Mutating a minibinder against a Streptomyces WXG100 protein

The target is a WXG100 family type VII secretion target from Streptomyces.

Target sequence: MGAADKAKEIVQDLTGMWWPEGNEDELREAARAWRTYADDVEDCTAACHKRAQDVIDNNKGKSIDAFGEFWRKYHGGGKGYLDDVASAARDMAKALDKYADQVAEAKKKIEHELEIAGAVLVAGTALGSVFK

Starting binder sequence: SLEELLRFARDYLRFLKKILRKIEEAKEALENGDDDAGEPMRELAEVLAEFDERFKGGNAKKIFRDFIRELA

Backbone model:
Amino acid sequence: MGAADKAKEIVQDLTGMWWPEGNEDELREAARAWRTYADDVEDCTAACHKRAQDVIDNNKGKSIDAFGEFWRKYHGGGKGYLDDVASAARDMAKALDKYADQVAEAKKKIEHELEIAGAVLVAGTALGSVFK
Amino acid sequence: SLEELLRFARDYLRFLKKILRKIEEAKEALENGDDDAGEPMRELAEVLAEFDERFKGGNAKKIFRDFIRELA
């Protein structure tokens, strides 16, 4: 157990300051999961589009024409409704990574403040020794 | 809430996969020269109509955006 770990314990007891509860790794894993979800949505949408185009391009008939009209309403080449969910999932992933960065920065700041507090305690102890 | 968001996300992707399956069934029926390929095409149209009704435009993006705002 290092001196920095001991100083963290002391500052937490004195200030009531909690070590940030958010686990940076868990937040980044959640962000990755949302990106994987966004990728899955996009891949499935692209697969739907490819098969729909195959049907439209390789067949004839009134039902094919009607299907083609409906499909154009649903697939907008990155602008349609089918793409909004993937975009939102990527925004969620970005927000989770940003939060993880904030947690990591807060931990670094607390560690720095504990190191300063430790140095102050050592300095105060040295002064007390000189006067005694 | 987070539970509502996760259910929405899971249901959306699951339904999108259902659409993919129905397109593939229609495609296979047409490729096989099946004279009753109209039935798979009708089923596909019904699934697309159900998707539009259930997940009508814009709501998904709003739900995600509102949840992101609450994280901040």

All structures and mutation effects described here come from computational prediction, and none has been measured.

Is predicted binding impaired by the binder mutations L2Y/K27Q/E31R?

Prediction: Not at all; it is enhanced. All three lie in helix 1. Tyr2 packs against and hydrogen-bonds to target Trp34, where leucine made no lasting contact. Gln27 keeps lysine's contact with target Val55 and adds hydrogen bonds to Arg51 and Asp54, its neutral amide suiting either charge. Arg31 forms a new salt bridge to target Asp54. Any of these could contribute. The variant becomes the parent sequence, the best so far, on which further mutations are made.

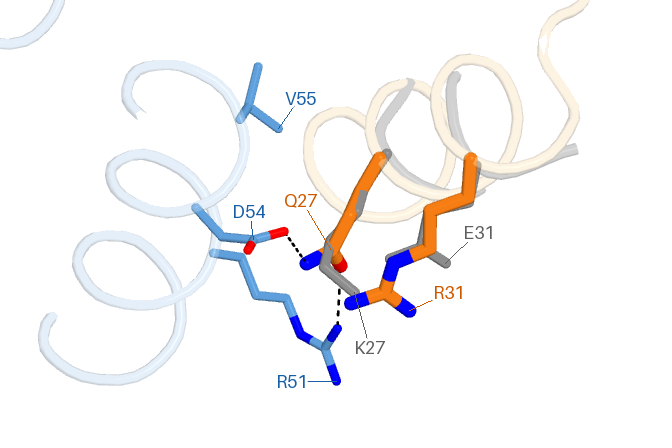
K27Q/E31R beside target Arg51, Asp54 and Val55, with old side chains gray, new ones orange and target residues blue. Only one of the repeated predictions is pictured each time, with dashes for its possible hydrogen bonds; the discussion ignores those that don't recur across predictions.

Would the E3A/L13Y variant be expected to bind better or worse than the parent sequence?

Prediction: Neither; about the same. In helix 1, position 3 stays off the target, while Tyr13 retains leucine's contacts with target Asp40 and Val41 but loses Tyr37. The larger ring seems to fit without benefit, and neither mutation is kept.

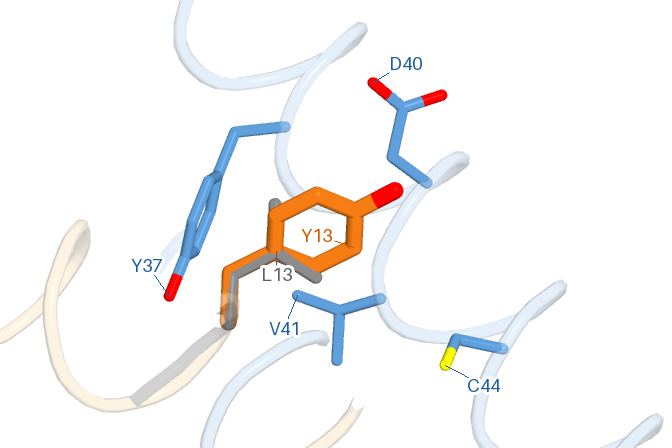
L13Y with target Tyr37, Asp40, Val41 and Cys44.

Is E3A/F51M/K56G a stronger or weaker binder in the model?

Prediction: Neither, about on par with the parent sequence, which stays. Ala3 again makes no contact. In helix 2, Met51 rests on target Tyr74, whereas phenylalanine met Tyr81 and Leu82, so one hydrophobic contact may substitute for another. Gly56, in the following loop, only grazes target Tyr81.

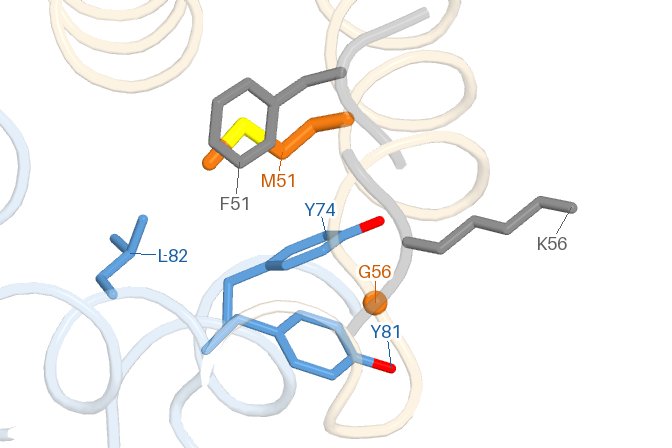
F51M/K56G near target Tyr74, Tyr81 and Leu82.

Is A9T/L20I/I68L predicted to improve on the parent sequence?

Prediction: No, it is a step backward and is dropped. Thr9 and Ile20 in helix 1 and Leu68 in helix 3 all keep their predecessors' partners. Elsewhere, helix 1 gains contacts with target Cys44 and Cys48, but binder Arg31 loses its salt bridge and Asp52 its hydrogen bond to target Tyr74. Altered branching may shift the helices, though the contacts identify no single cause.

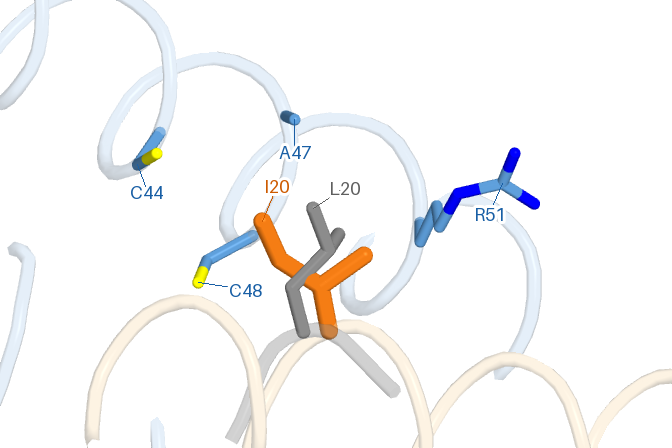
L20I with target Cys44, Ala47, Cys48 and Arg51.

In the computational model, does Y12H/A45L/D52S tighten or loosen the complex?

Prediction: Neither; the complex holds about as well, and the parent sequence stands. His12 in helix 1 still touches target Val85 but lacks tyrosine's hydrogen bond to the Leu82 backbone. In helix 2, Leu45 reaches target Ser63, Ala66 and Phe67, which alanine did not, and Ser52 preserves the hydrogen bond to Tyr74 while adding Phe70. Gains and losses may cancel.

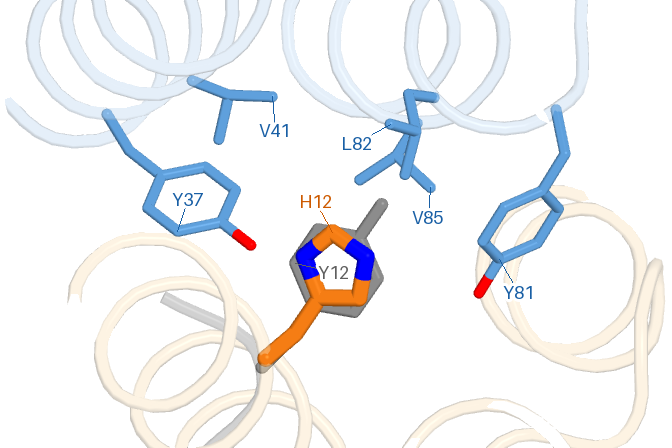
Y12H near target Tyr81, Leu82 and Val85.

Does D52R/G57R impair predicted binding?

Prediction: No, it enhances it. Arg52 in helix 2 lies against target Phe70 as well as Tyr74, with a backbone hydrogen bond to the latter. In the loop, Arg57 packs against target Tyr81, which glycine scarcely reached, and binder Phe55 now does too. Arginine's long chain and flat, charged tip suit aromatic rings, which may explain the gain, although neither mutation is tested alone. Both join the parent sequence.

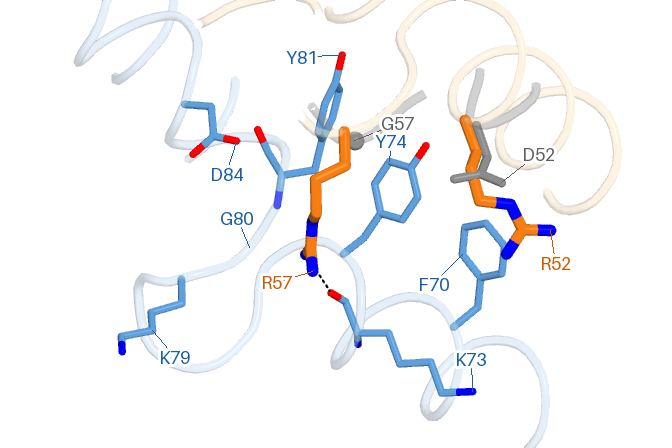
D52R/G57R with target Phe70, Tyr74 and Tyr81.

Should M41T/F55W bind better or worse than this parent sequence, according to the model?

Prediction: Worse, so it is set aside. Met41 in helix 2 spans target Ser63, Ile64 and Phe67, and the shorter threonine loses all three. In the loop, Trp55 only brushes target Tyr81, giving up phenylalanine's packing and backbone hydrogen bond. Binder Phe51 and Lys56 also lose hold of that tyrosine, and Arg52 nears the like-charged target Lys73. Either mutation could be responsible.

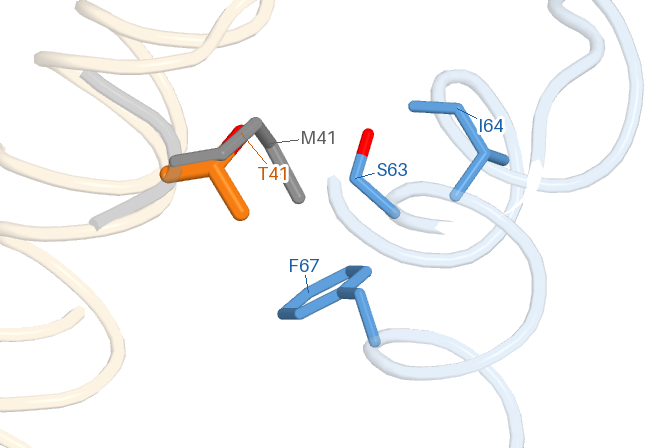
M41T beside target Ser63, Ile64 and Phe67.

Is Q27E/F64Y a stronger or weaker predicted binder?

Prediction: Weaker, and the parent sequence remains. Glu27 in helix 1 forms a salt bridge with target Arg51, but sits near the negative Asp54, and binder Glu24 loses its own bridge to that arginine. In helix 3, Tyr64 touches target Asp91 and Met92, abandoning phenylalanine's contacts with Trp34, Ala88 and Ala89. Charge repulsion and a hydroxyl ill-suited to a hydrophobic pocket are both plausible causes.

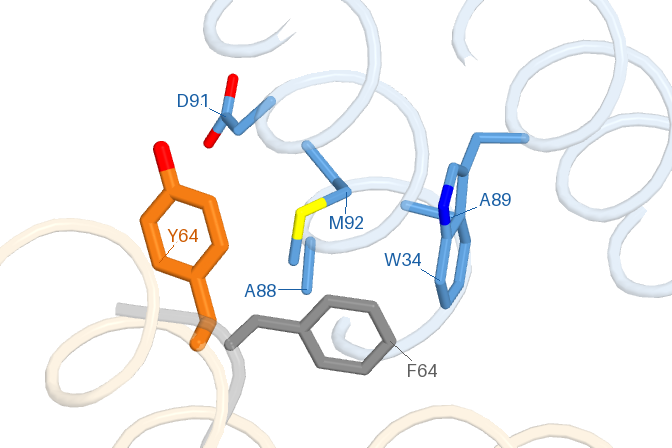
F64Y among target Trp34, Ala88, Ala89, Asp91 and Met92.

Does the model rate E3L/A9D as an improvement on the parent sequence?

Prediction: No, it is a large step backward and is discarded. The model cannot place this binder reliably, so its contacts are unknown. Within helix 1, Glu3 had no steady partner, while Ala9 nestled against target Trp34 and Tyr37. Burying a charge against those rings is the likelier problem, though it is not isolated.

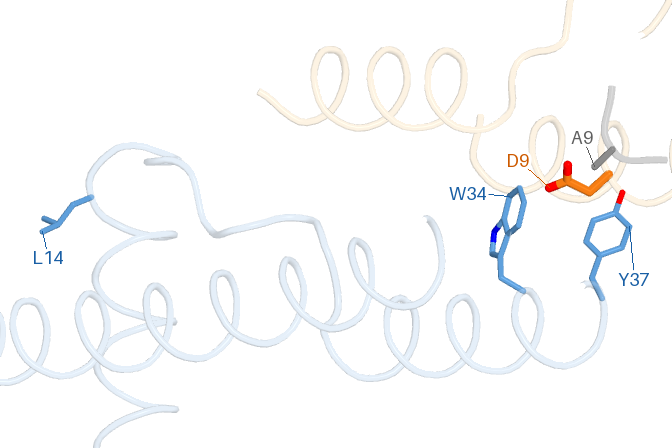
A9D with target Leu14, Trp34 and Tyr37.

Does L5V/L13F/K56N tighten or loosen the modelled complex?

Prediction: Neither, and none of the three is retained. In helix 1, Val5 keeps target Trp34 and adds Met92, while Phe13 adds Cys44 to leucine's partners. Binder Tyr12 loses target Val41. Asn56 preserves the loop's hydrogen bond to target Tyr81, a backbone interaction that need not depend on lysine.

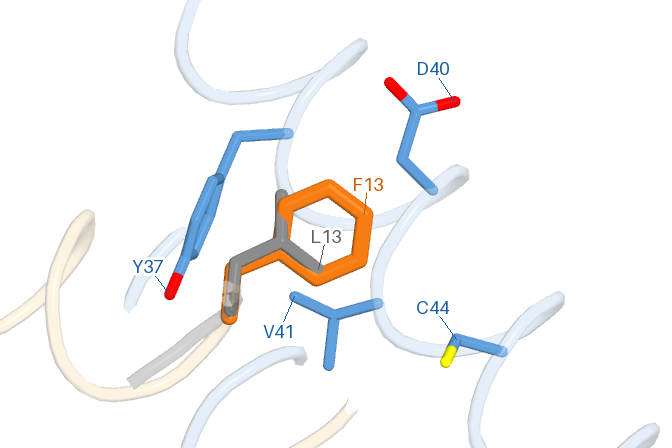
L13F with target Tyr37, Asp40, Val41 and Cys44.

Is binding expected to suffer from L48A/R57I?

Prediction: No, it is preserved, and the parent sequence is unchanged. Ala48 in helix 2 keeps target Phe70 but loses Phe67, while loop residue Ile57 trades target Tyr81 for Lys73 and Tyr74. Binder Tyr12, Ile23 and Met41 each lose an interaction. New ones, from binder Phe51 to target Phe70 and binder Asp36 to target Ser63, may compensate.

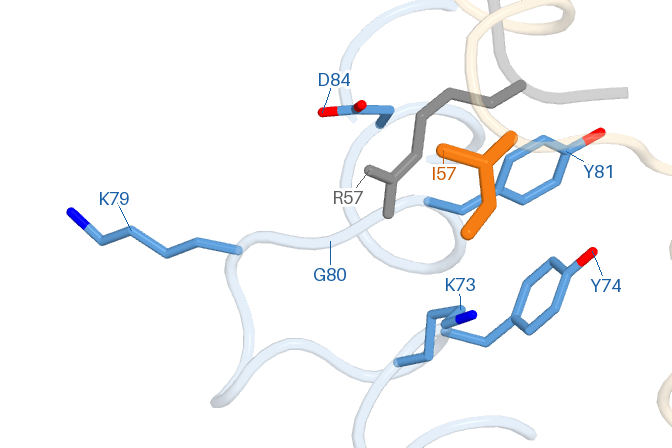
R57I near target Lys73, Tyr74 and Tyr81.

Would A45L/L48A/K56N be predicted to bind better or worse than the parent sequence?

Prediction: About the same, so it is not adopted. Ala48 again gives up target Phe67, with the same losses elsewhere, and binder Phe51 again meets target Phe70. Leu45, one helical turn away, covers target Ser63, Ala66 and Phe67, while Asn56 now just skims Tyr81. This face of helix 2 appears to allow several packing arrangements.

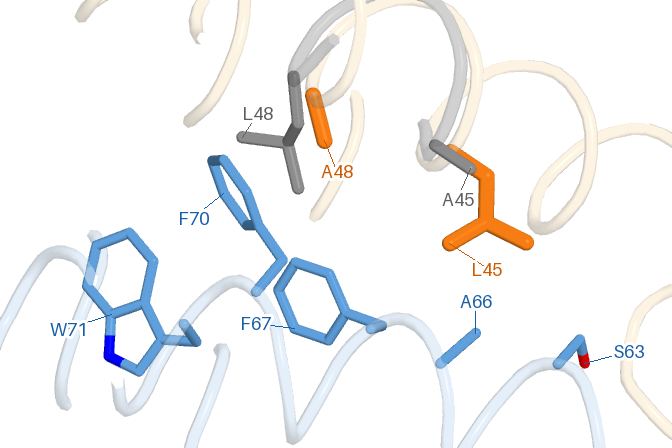
L48A/A45L beside target Ser63, Ala66, Phe67 and Phe70.

Is L48R/F64L modelled as a stronger or weaker binder?

Prediction: Far weaker, and it is not carried forward. Arg48 keeps target Phe70 but loses Phe67. Leu64 holds target Ala88 and Met92 but loses Trp34 and Ala89. Binder Tyr12 and Leu30 also shed an interaction each. Since alanine at 48 loses Phe67 without evident cost, the likelier causes are a charge in that hydrophobic patch, an underfilled pocket at 64, or both.

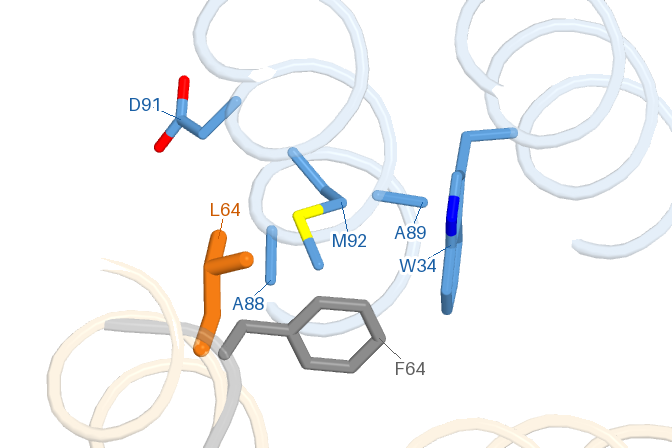
F64L among target Trp34, Ala88, Ala89 and Met92.

Is L6F/R10E a predicted improvement?

Prediction: No, it is roughly equal, and the parent sequence stays. In helix 1, Phe6 leans on target Trp34 as leucine did, and position 10 has no steady partner with either charge. Binder Leu71 loses target Ala95 with little apparent consequence.

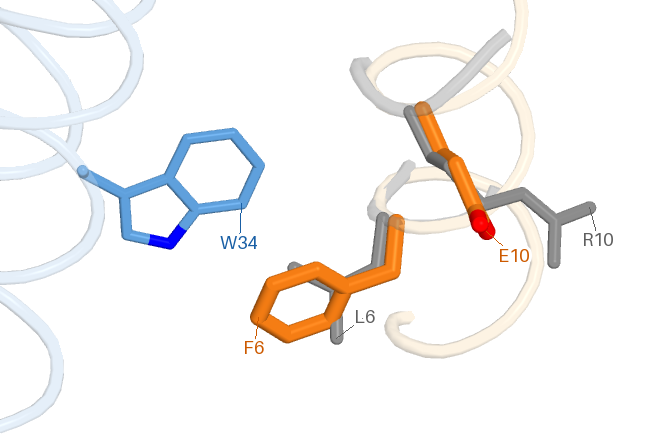
L6F/R10E near target Trp34, with the old binder laid onto the new pose.

In the model, does E3D/R10Y/R57K tighten or loosen the complex?

Prediction: Neither, so these mutations are left behind. Positions 3 and 10 remain clear of the target. Lys57 rests on target Tyr81 as arginine did, suggesting that this loop contact does not require arginine's particular tip.

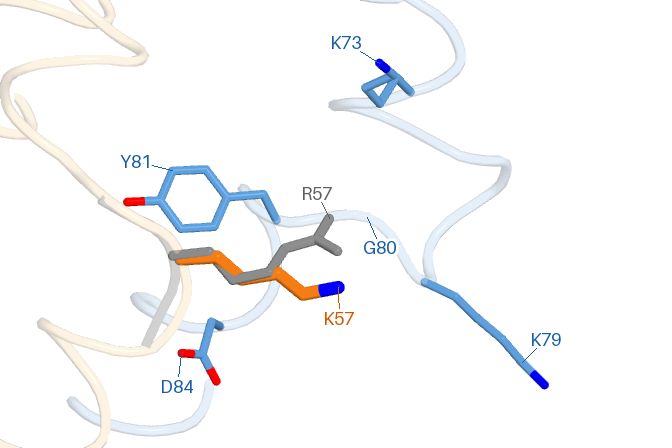
R57K near target Lys79, Gly80, Tyr81 and Asp84.

Is predicted binding impaired by L6I/A9S/K17S?

Prediction: No, it is preserved, and the parent sequence is kept. In helix 1, Ile6 adds target Leu14 to its Trp34 contact, and position 17 still only grazes Cys44. Ser9 retains alanine's contacts with target Trp34 and Tyr37, probably because it is small and uncharged. Binder Phe51 loses target Tyr74.

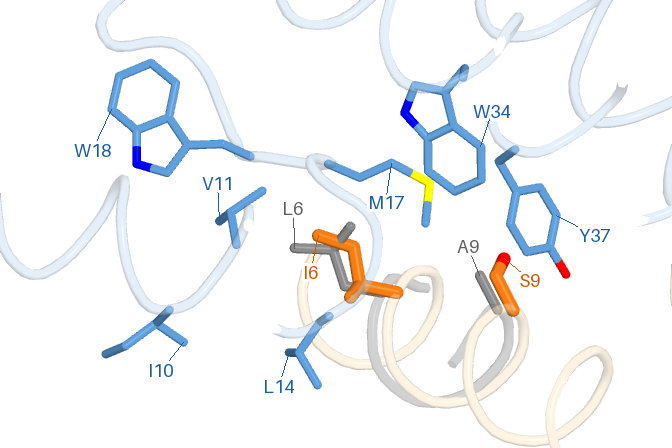
A9S/L6I with target Leu14, Trp34 and Tyr37.

The best design overall carries L2Y/K27Q/E31R/D52R/G57R. It is predicted to bind better than the starting design, with a confidently modelled interface.

Final binder sequence: SYEELLRFARDYLRFLKKILRKIEEAQEALRNGDDDAGEPMRELAEVLAEFRERFKRGNAKKIFRDFIRELA

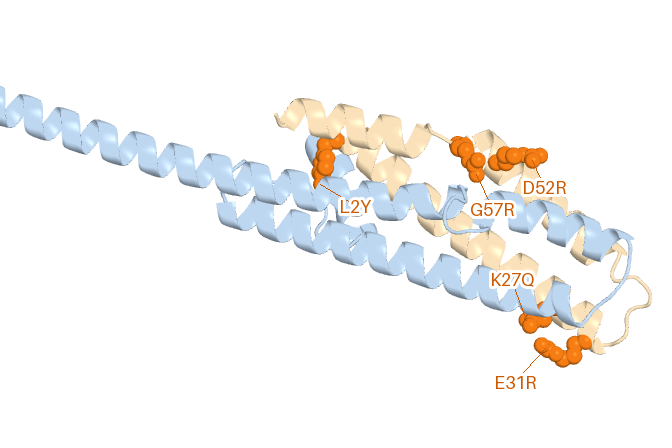
The final complex, target pale blue and binder pale orange, with side chains that differ from the start as orange spheres.

The predictions favor broad hydrophobic coverage of this target's helices. Binder Tyr2, Leu5, Leu6, Ala9 and Phe64 gather around target Trp34. Binder Tyr12, Leu13, Leu16, Leu20 and Ile23 follow the target from Tyr37 to Ala52, Met41 covers target Ile64 and Phe67, and helix 3 lies over target Met92. The preferred choices are alanine or serine at 9, a long hydrophobic residue at 41 and phenylalanine at 55 and 64, while 5, 6 and 13 accept other hydrophobic side chains.

At the polar contacts, the model favors neutral Gln27 between target Arg51 and Asp54, with Glu24 pairing with that arginine and Lys61 with target Asp84. Arg31's salt bridge is absent from the final model, so its value is uncertain. Long side chains at 52 and 57 suit the target's aromatic patch of Phe70, Tyr74 and Tyr81, and positions 3, 10 and 56 are permissive.

The predictions argue against aspartate or threonine at 9, glutamate at 27, threonine at 41, arginine at 48, tryptophan at 55, and tyrosine or leucine at 64. Each appears only alongside other mutations, so its individual cost remains an inference.